# A helical minibinder against a Pseudomonadaceae DNA-binding protein

This site on a Pseudomonadaceae DNA-binding protein posed a problem of mixed chemistry. Its hydrophobic side chains lay among acidic and basic ones, so a binder had to cover nonpolar surface while accommodating the charges beside it.

Target sequence: MIEDRLRTLVRHIGATKLAEATEIKERQRWQTVATNRKVKARIEDMEELLKAFPQYELWLWRGEVDPANGQVSPGYEQADSNLPNQNAG

Starting binder: SKAAREAAERSANRWLDYIEGVLDELQREARFPEVKRELAEAARSLQEVRRMVKEQFKSGNIDAKEIRREQLRVGIRLLHLAGKEEEAEEAEQ

This is the structural model for those sequences.
């Protein structure tokens, strides 16, 4: 589901890197988004995340990748670095 | 240019299609009536955003920041509804 992917994505990037790369400078805000299922992501959280890391937007919404068009996932990046055999078939 | 405008319109519609896919998935999976009702409201909001995109590109008065923000507003609403459904399912367990 999409909220699990959001948590996975924030943990993959890291709260420190998100605080550095976005206008939301509070590390704890990102950590809370990543870990607390009762905390609702705000539109500003999504805007800042996807502005800084647009390569993950397709995966966040759909759980899909499109590497030819620069759309990847945390799992794709790790698999690509070691064993990039991804077959949708 | 005309080509750039047409590409921008295709991109805006592609992202709306992705967000609509989230909506369609939630509508198939959701079991709780209050979530289903709110999903129907989100579906109407998505249609309103589609109309806004169509009108802006037809008129040539395109506000890309507004379009992006309205796309995300629908998407975040769906994220919240997915969480609400999951919470209700866990409470049922």
């Amino acid at each position: 589901m999409i909220e699990d992917r959001l948590r996975t994505l924030v943990r993959h990037i890291g709260a420190t890197k998100l605080a550095e790369a976005t206008e939301i400078k509070e590390r704890q805000r990102w950590q809370t988004v990543a870990t607390n299922r009762k905390v609702k992501a705000r539109i500003e959280d999504m805007e800042e995340l996807l502005k800084a890391f647009p390569q993950y937007e397709l995966w966040l919404w759909r759980g899909e990748v499109d590497p030819a068009n620069g759309q990847v996932s945390p799992g794709y990046e790790q698999a690509d670095s070691n064993l990039p055999n991804q077959n949708a078939g | 240019s005309k080509a750039a405008r047409e590409a921008a319109e295709r991109s805006a519609n592609r992202w709306l299609d992705y967000i609509e896919g989230v909506l369609d998935e939630l509508q198939r999976e959701a079991r709780f009536p209050e979530v289903k009702r709110e999903l129907a409201e989100a579906a109407r909001s998505l249609q309103e955003v589609r109309r806004m995109v169509k009108e802006q590109f037809k008129s040539g008065n395109i506000d890309a920041k507004e379009i992006r923000r309205e796309q995300l507003r629908v998407g975040i609403r769906l994220l919240h509804l997915a969480g609400k459904e999951e919470e209700a399912e866990e409470a049922e367990q």

All structures and binding outcomes here came from computational prediction, not experiment. At the start, binder helix 1 lay against target L58, W61 and R62, while helix 3 ran from target E57 and E47 past the K40–R42 loop to the N-terminus. Each variant was built on and compared with the template, the best design up to that point. Mutations always refer to the binder.

## Helix 1 and the L58–R62 patch

W15→Q with Y18→F was expected to reduce affinity sharply. W15 had rested on target E57, L58 and W61, and Y18 on L58 and R62. The variant could not be placed reliably, leaving each mutation's share unclear.

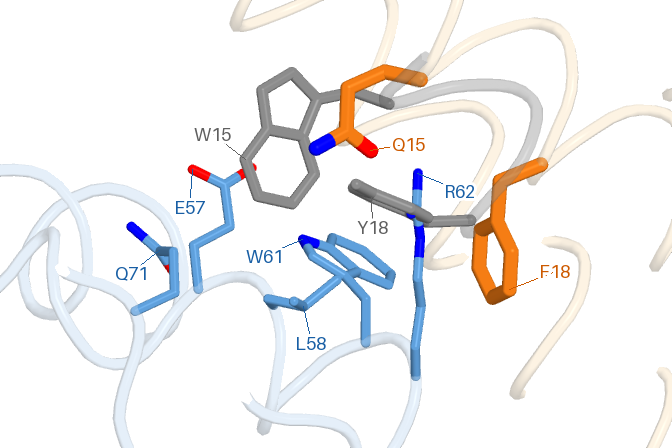
W15→Q and Y18→F near target E57, L58, W61 and R62, with old side chains gray, new ones orange and target residues blue. These views use one predicted model apiece and draw its polar contacts as dashes; the text follows the consensus of the predictions, so the two can differ.

On its own, Y18→F was also expected to reduce affinity, though less severely. Phenylalanine kept the packing on target L58 and R62 and added a backbone hydrogen bond to R62, so the contacts did not explain the loss.

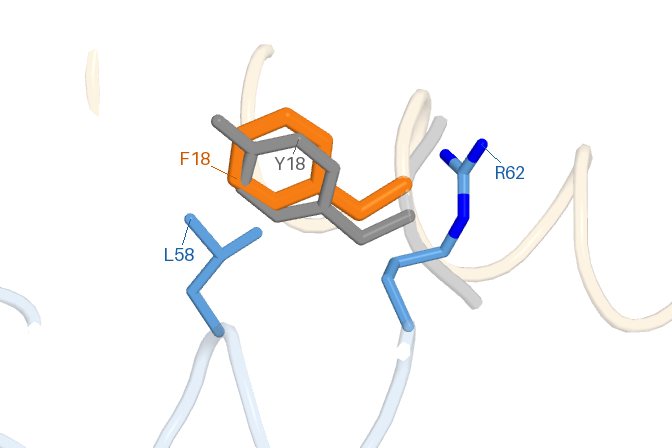
Y18→F beside target L58 and R62.

## Helix 3 and the target's N-terminus and acidic residues

Pairing G21→V in helix 1 with L79→Y in helix 3 lowered the expected affinity. Tyrosine reached beyond target I2 and E3 to L6, K40 and A41, but position 21 lost its backbone hydrogen bond to target R62. Either mutation could have been responsible.

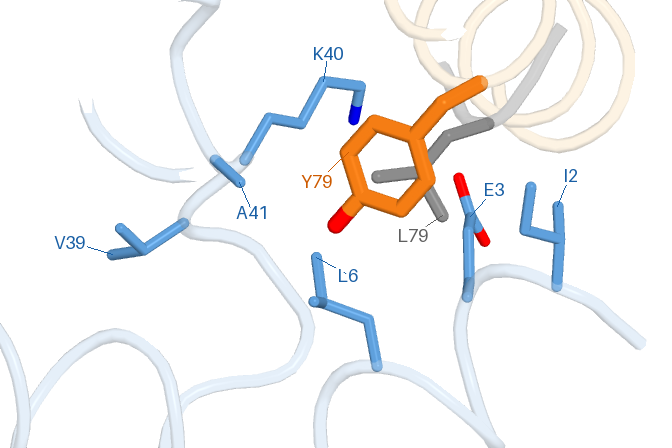
L79→Y among target I2, E3, L6, K40 and A41.

A large reduction in affinity was expected from A82→L. Alanine had only grazed target M1, I2 and E3, and the leucine variant had no dependable binding mode. There may have been too little room for a larger side chain.

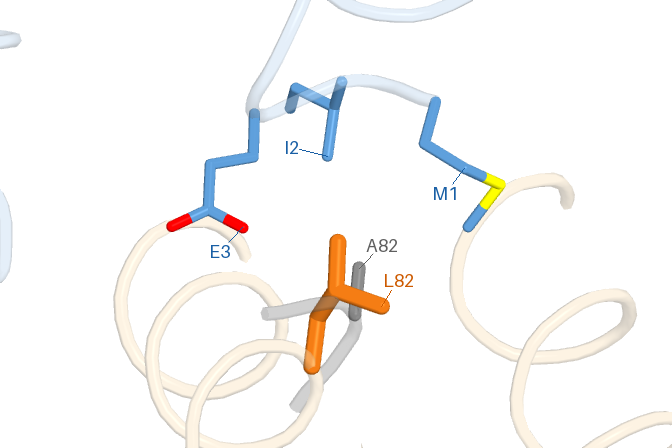
A82→L next to target M1, I2 and E3.

R69→N was expected to reduce affinity. Arginine had packed against target E47 and formed a salt bridge with it, whereas the short, neutral asparagine hardly reached it. Binder W15 gained contact with target Q71 and binder H80 lost its packing on K40, but the missing charge pair was the likeliest cause.

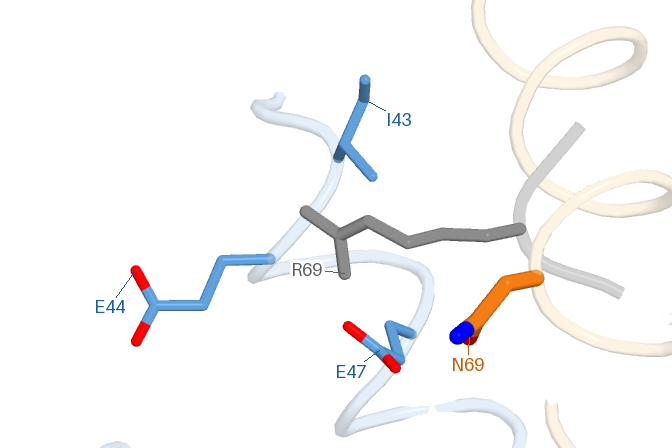
R69→N facing target I43, E44 and E47.

With E86→L, expected affinity was essentially unchanged. Glutamate had formed a salt bridge with target R37 while lying near the like-charged E3, and leucine made no lasting contact. An attraction and a repulsion may have been removed together.

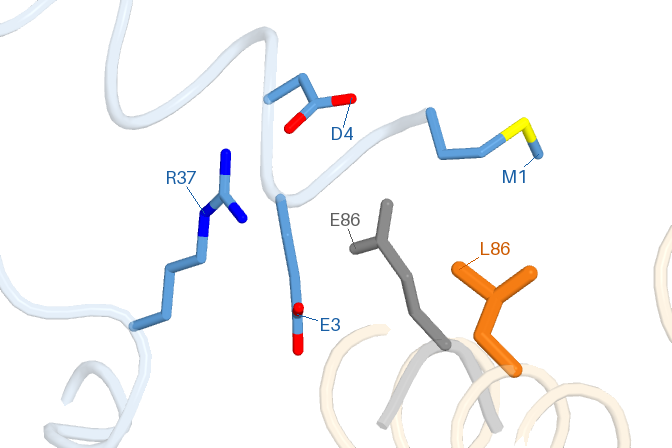
E86→L near target E3, D4 and R37.

## The two helices across W61, E47 and I43

W15→Q alone was expected to enhance affinity, and the variant became the template. Glutamine gave up the tryptophan's packing and merely brushed target E57. Binder Y18 meanwhile left target R62 and gained E57 and W61, suggesting that removing the bulky indole let a neighboring ring settle onto this patch.

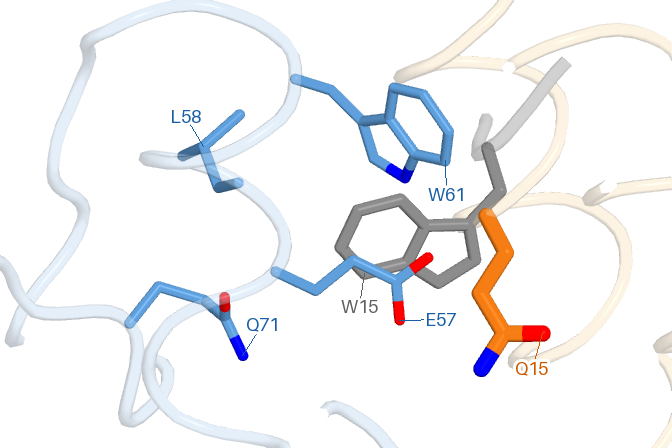
W15→Q beside target E57, L58 and W61.

Combining I19→F with R69→N brought a steep fall in expected affinity. I19 had packed on target W61, and R69 in this template formed salt bridges with target E44 and E47. No reliable complex emerged. R69→N had already been unfavorable alone, so the phenylalanine's effect remained uncertain.

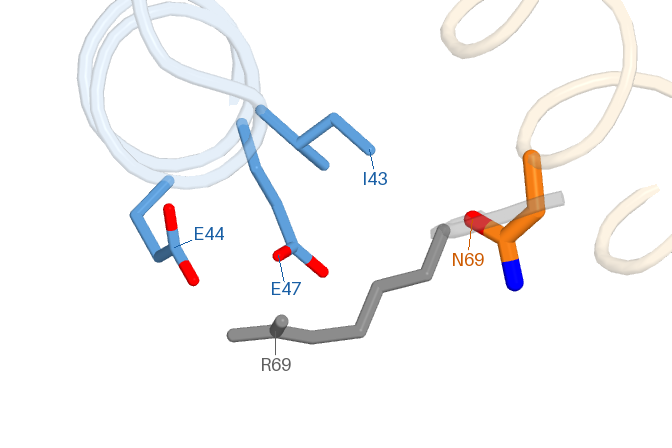
R69→N opposite target I43, E44 and E47.

R73→P with E86→F was likewise expected to reduce affinity greatly. R73 had leaned on target I43, while E86 scarcely met M1. The variant found no convincing placement, plausibly because proline, lacking a backbone NH, disrupted helix 3, although it was not tested separately.

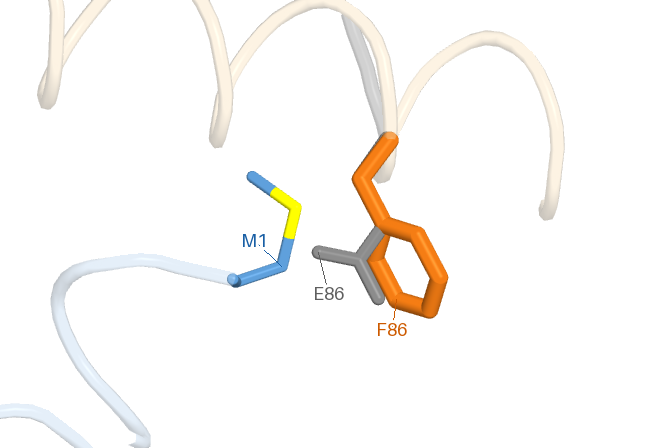
E86→F near target M1, with the variant overlaid on the template's pose.

For I19→G with L79→Y, expected affinity dropped far below the template's. Tyrosine again spread over more of the target, now including M46 and a hydrogen bond to the A41 backbone. However, glycine lost contact with target W61, and binder R69 and L72 lost packing on E47 and M46, respectively. Glycine may also have loosened helix 1.

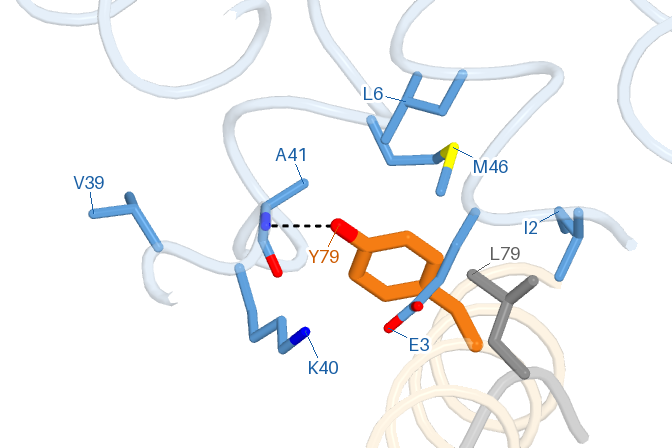
L79→Y among target I2, E3, L6, K40, A41 and M46.

Together, Y18→K and I76→L were expected to enhance affinity, and both were carried forward. Lysine packed on target L58 and R62, giving up E57 and W61, while leucine added target A41 to the isoleucine's R42, I43 and M46. Binder R69 gained target I43 and L79 gained L6, though I19 lost W61 and L72 lost M46. Helix 3 may have seated better, but neither mutation could be credited alone.

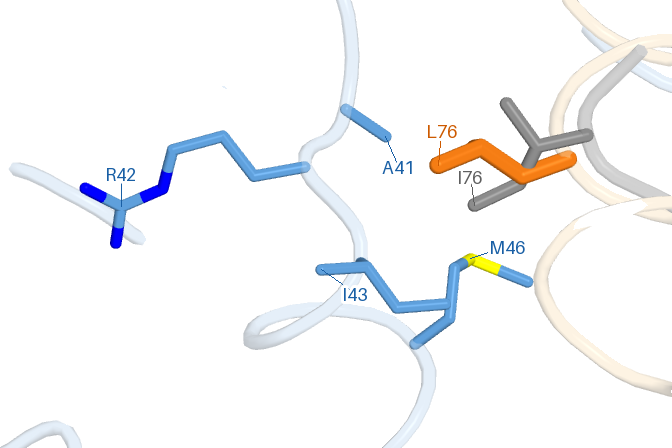
I76→L against target A41, R42, I43 and M46.

A severe loss of expected affinity followed V22→P with L72→F. V22 had packed on target W61 and L72 on E47, and the variant's position on the target could not be resolved. Proline could have distorted helix 1, or the phenyl ring could have crowded the interface.

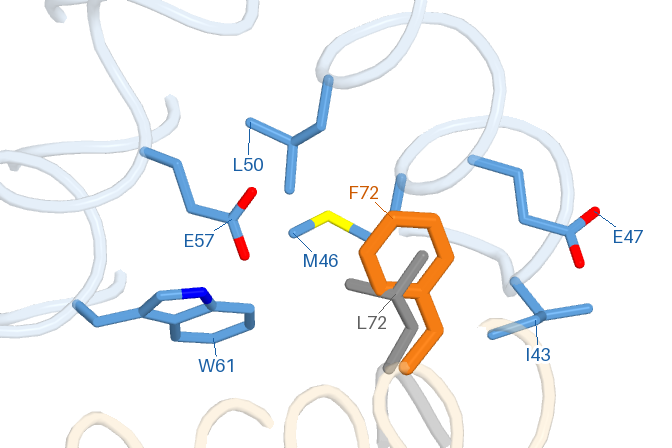
L72→F near target M46, E47, L50 and W61, with the variant overlaid on the template's pose.

K18→F with V22→A was expected to enhance affinity, giving a new template. Phenylalanine covered target E57, L58 and W61, alanine kept contact with W61, and binder I19 regained it, although L76 lost target M46. Q15 and F18 had fared badly together in the opening variant, where V22 and I76 were still present. The smaller A22 perhaps made room for the ring, but this was not isolated.

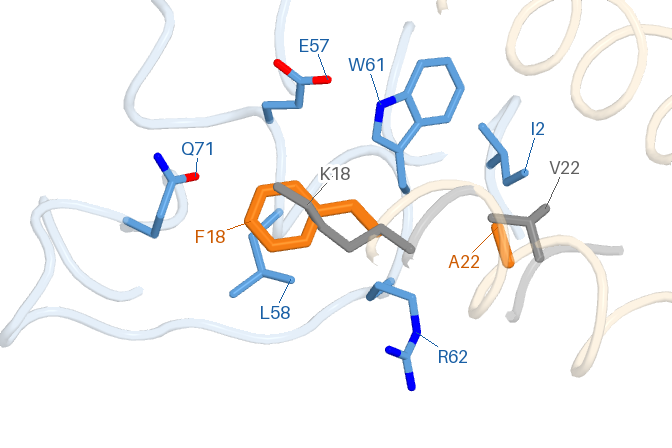
K18→F and V22→A around target E57, L58, W61 and R62.

## Helix 3 along the K40–R42 loop and R37

L76→A with H80→A was expected to reduce affinity substantially. Position 76 lost target A41 and R42, keeping only I43. Position 80 lost both its packing on target K40 and its hydrogen bond to the A41 backbone. Binder R73 picked up I43, but the alanines appeared too short to hold the loop.

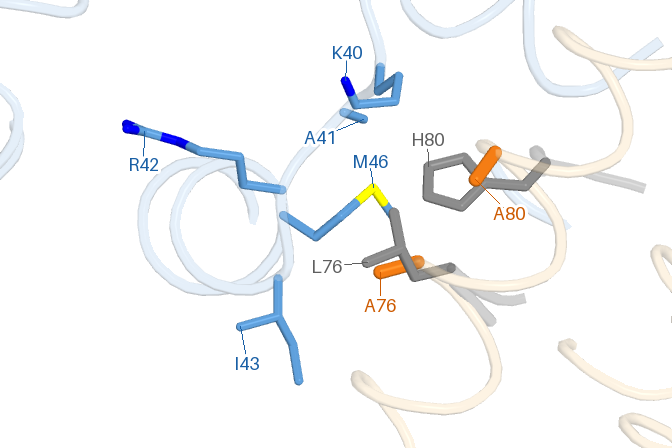
L76→A and H80→A across from target K40, A41, R42 and I43.

Expected affinity fell heavily with L79→K. Leucine had nestled against target I2, E3 and L6, and the lysine variant yielded no trustworthy pose. Despite the nearby acidic E3, a charge was probably costly to bury beside I2 and L6.

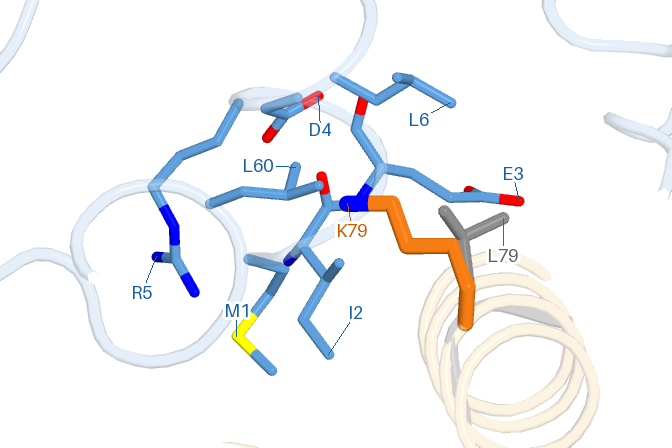
L79→K near target I2, E3 and L6, with the variant overlaid on the template's pose.

L76→I with E86→Q left expected affinity about level, and the template was retained. Isoleucine traded target R42 for M46 while keeping A41 and I43, and binder L72 gained I43. Glutamine removed the like-charge pairing with target E3 and D4 but made only glancing contacts. Either branched side chain seemed acceptable at 76.

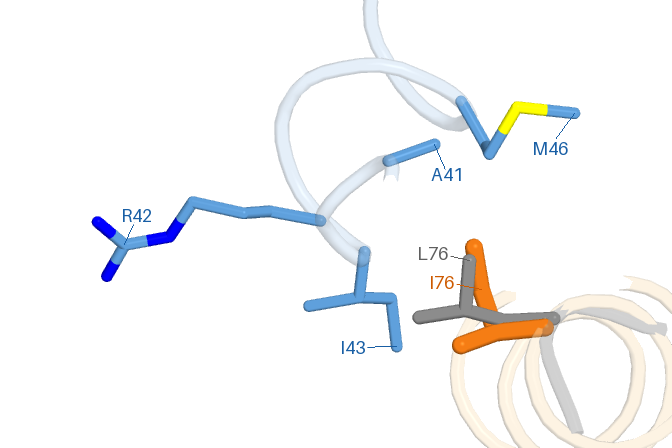
L76→I beside target A41, R42, I43 and M46.

E90→D was expected to reduce affinity. Glutamate had made no persistent contact in this template, whereas aspartate formed a salt bridge with target R37, and binder L79 gained M46 and W61. These gains did not account for the result, though aspartate's lower helix propensity might have contributed.

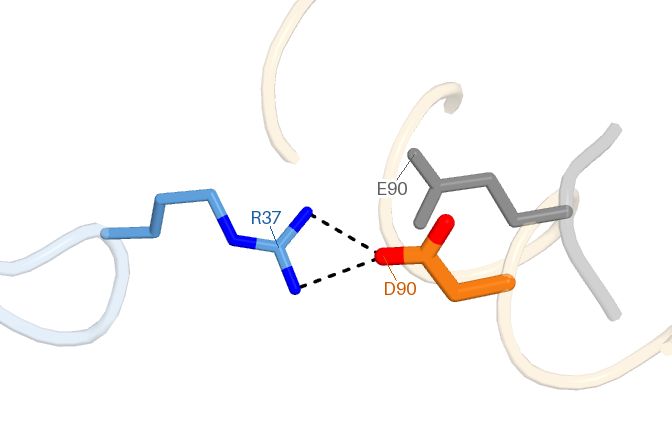
E90→D near target R37.

H80→Y with G83→K led to a major reduction in expected affinity. H80 had packed on target K40 and hydrogen-bonded to the A41 backbone, while G83 just skimmed E3. With no credible complex to inspect, loss of the histidine could not be distinguished from crowding by the larger side chains.

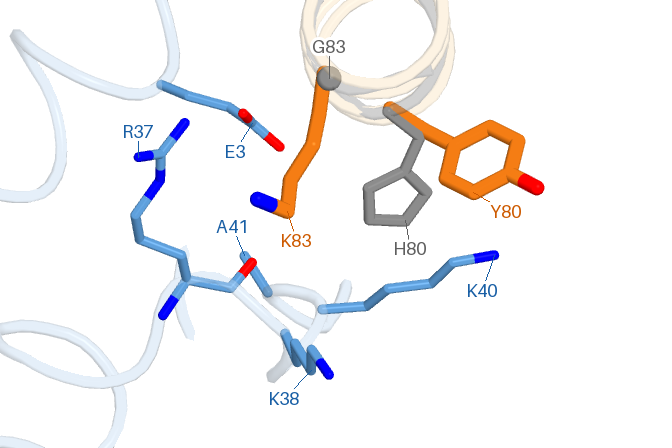
H80→Y and G83→K near target E3, R37, K40 and A41, with the variant overlaid on the template's pose.

## The resulting interface

The best design carried W15→Q, Y18→F (by way of lysine), V22→A and I76→L. Its interface was modelled with confidence, and it was expected to enhance affinity greatly over the starting binder.

Final binder: SKAAREAAERSANRQLDFIEGALDELQREARFPEVKRELAEAARSLQEVRRMVKEQFKSGNIDAKEIRREQLRVGLRLLHLAGKEEEAEEAEQ

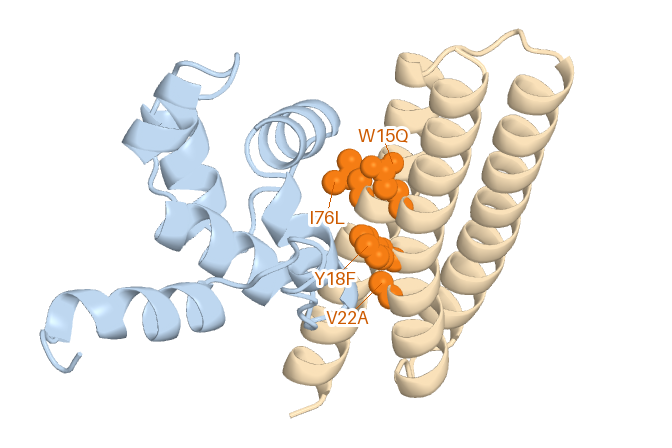
The final complex, with the target pale blue, the binder pale orange and side chains that differ from the start as orange spheres.

On helix 1, the predictions favored covering target L58 and W61 with an aromatic ring at binder position 18 and supporting W61 with I19. That ring did best with glutamine at 15 and alanine at 22, and phenylalanine was not an improvement in every setting.

On helix 3, they favored long, positive side chains facing the acids: binder R69 against target E44 and E47, with the unvaried R68 against E57. L72 covered target M46 and E47, leucine or isoleucine at 76 covered A41 and I43, L79 met I2 and L6, and H80 held the loop through K40 and the A41 backbone. Position 86 tolerated leucine or glutamine.

The predictions argued against asparagine at 69, lysine at 79, leucine at 82 and aspartate at 90. From paired mutations only, they also discouraged proline or added glycine within the helices, trimming 76 and 80, and extra bulk at 72, 79, 80 or 83. Added contacts, even a new salt bridge, did not reliably raise predicted affinity.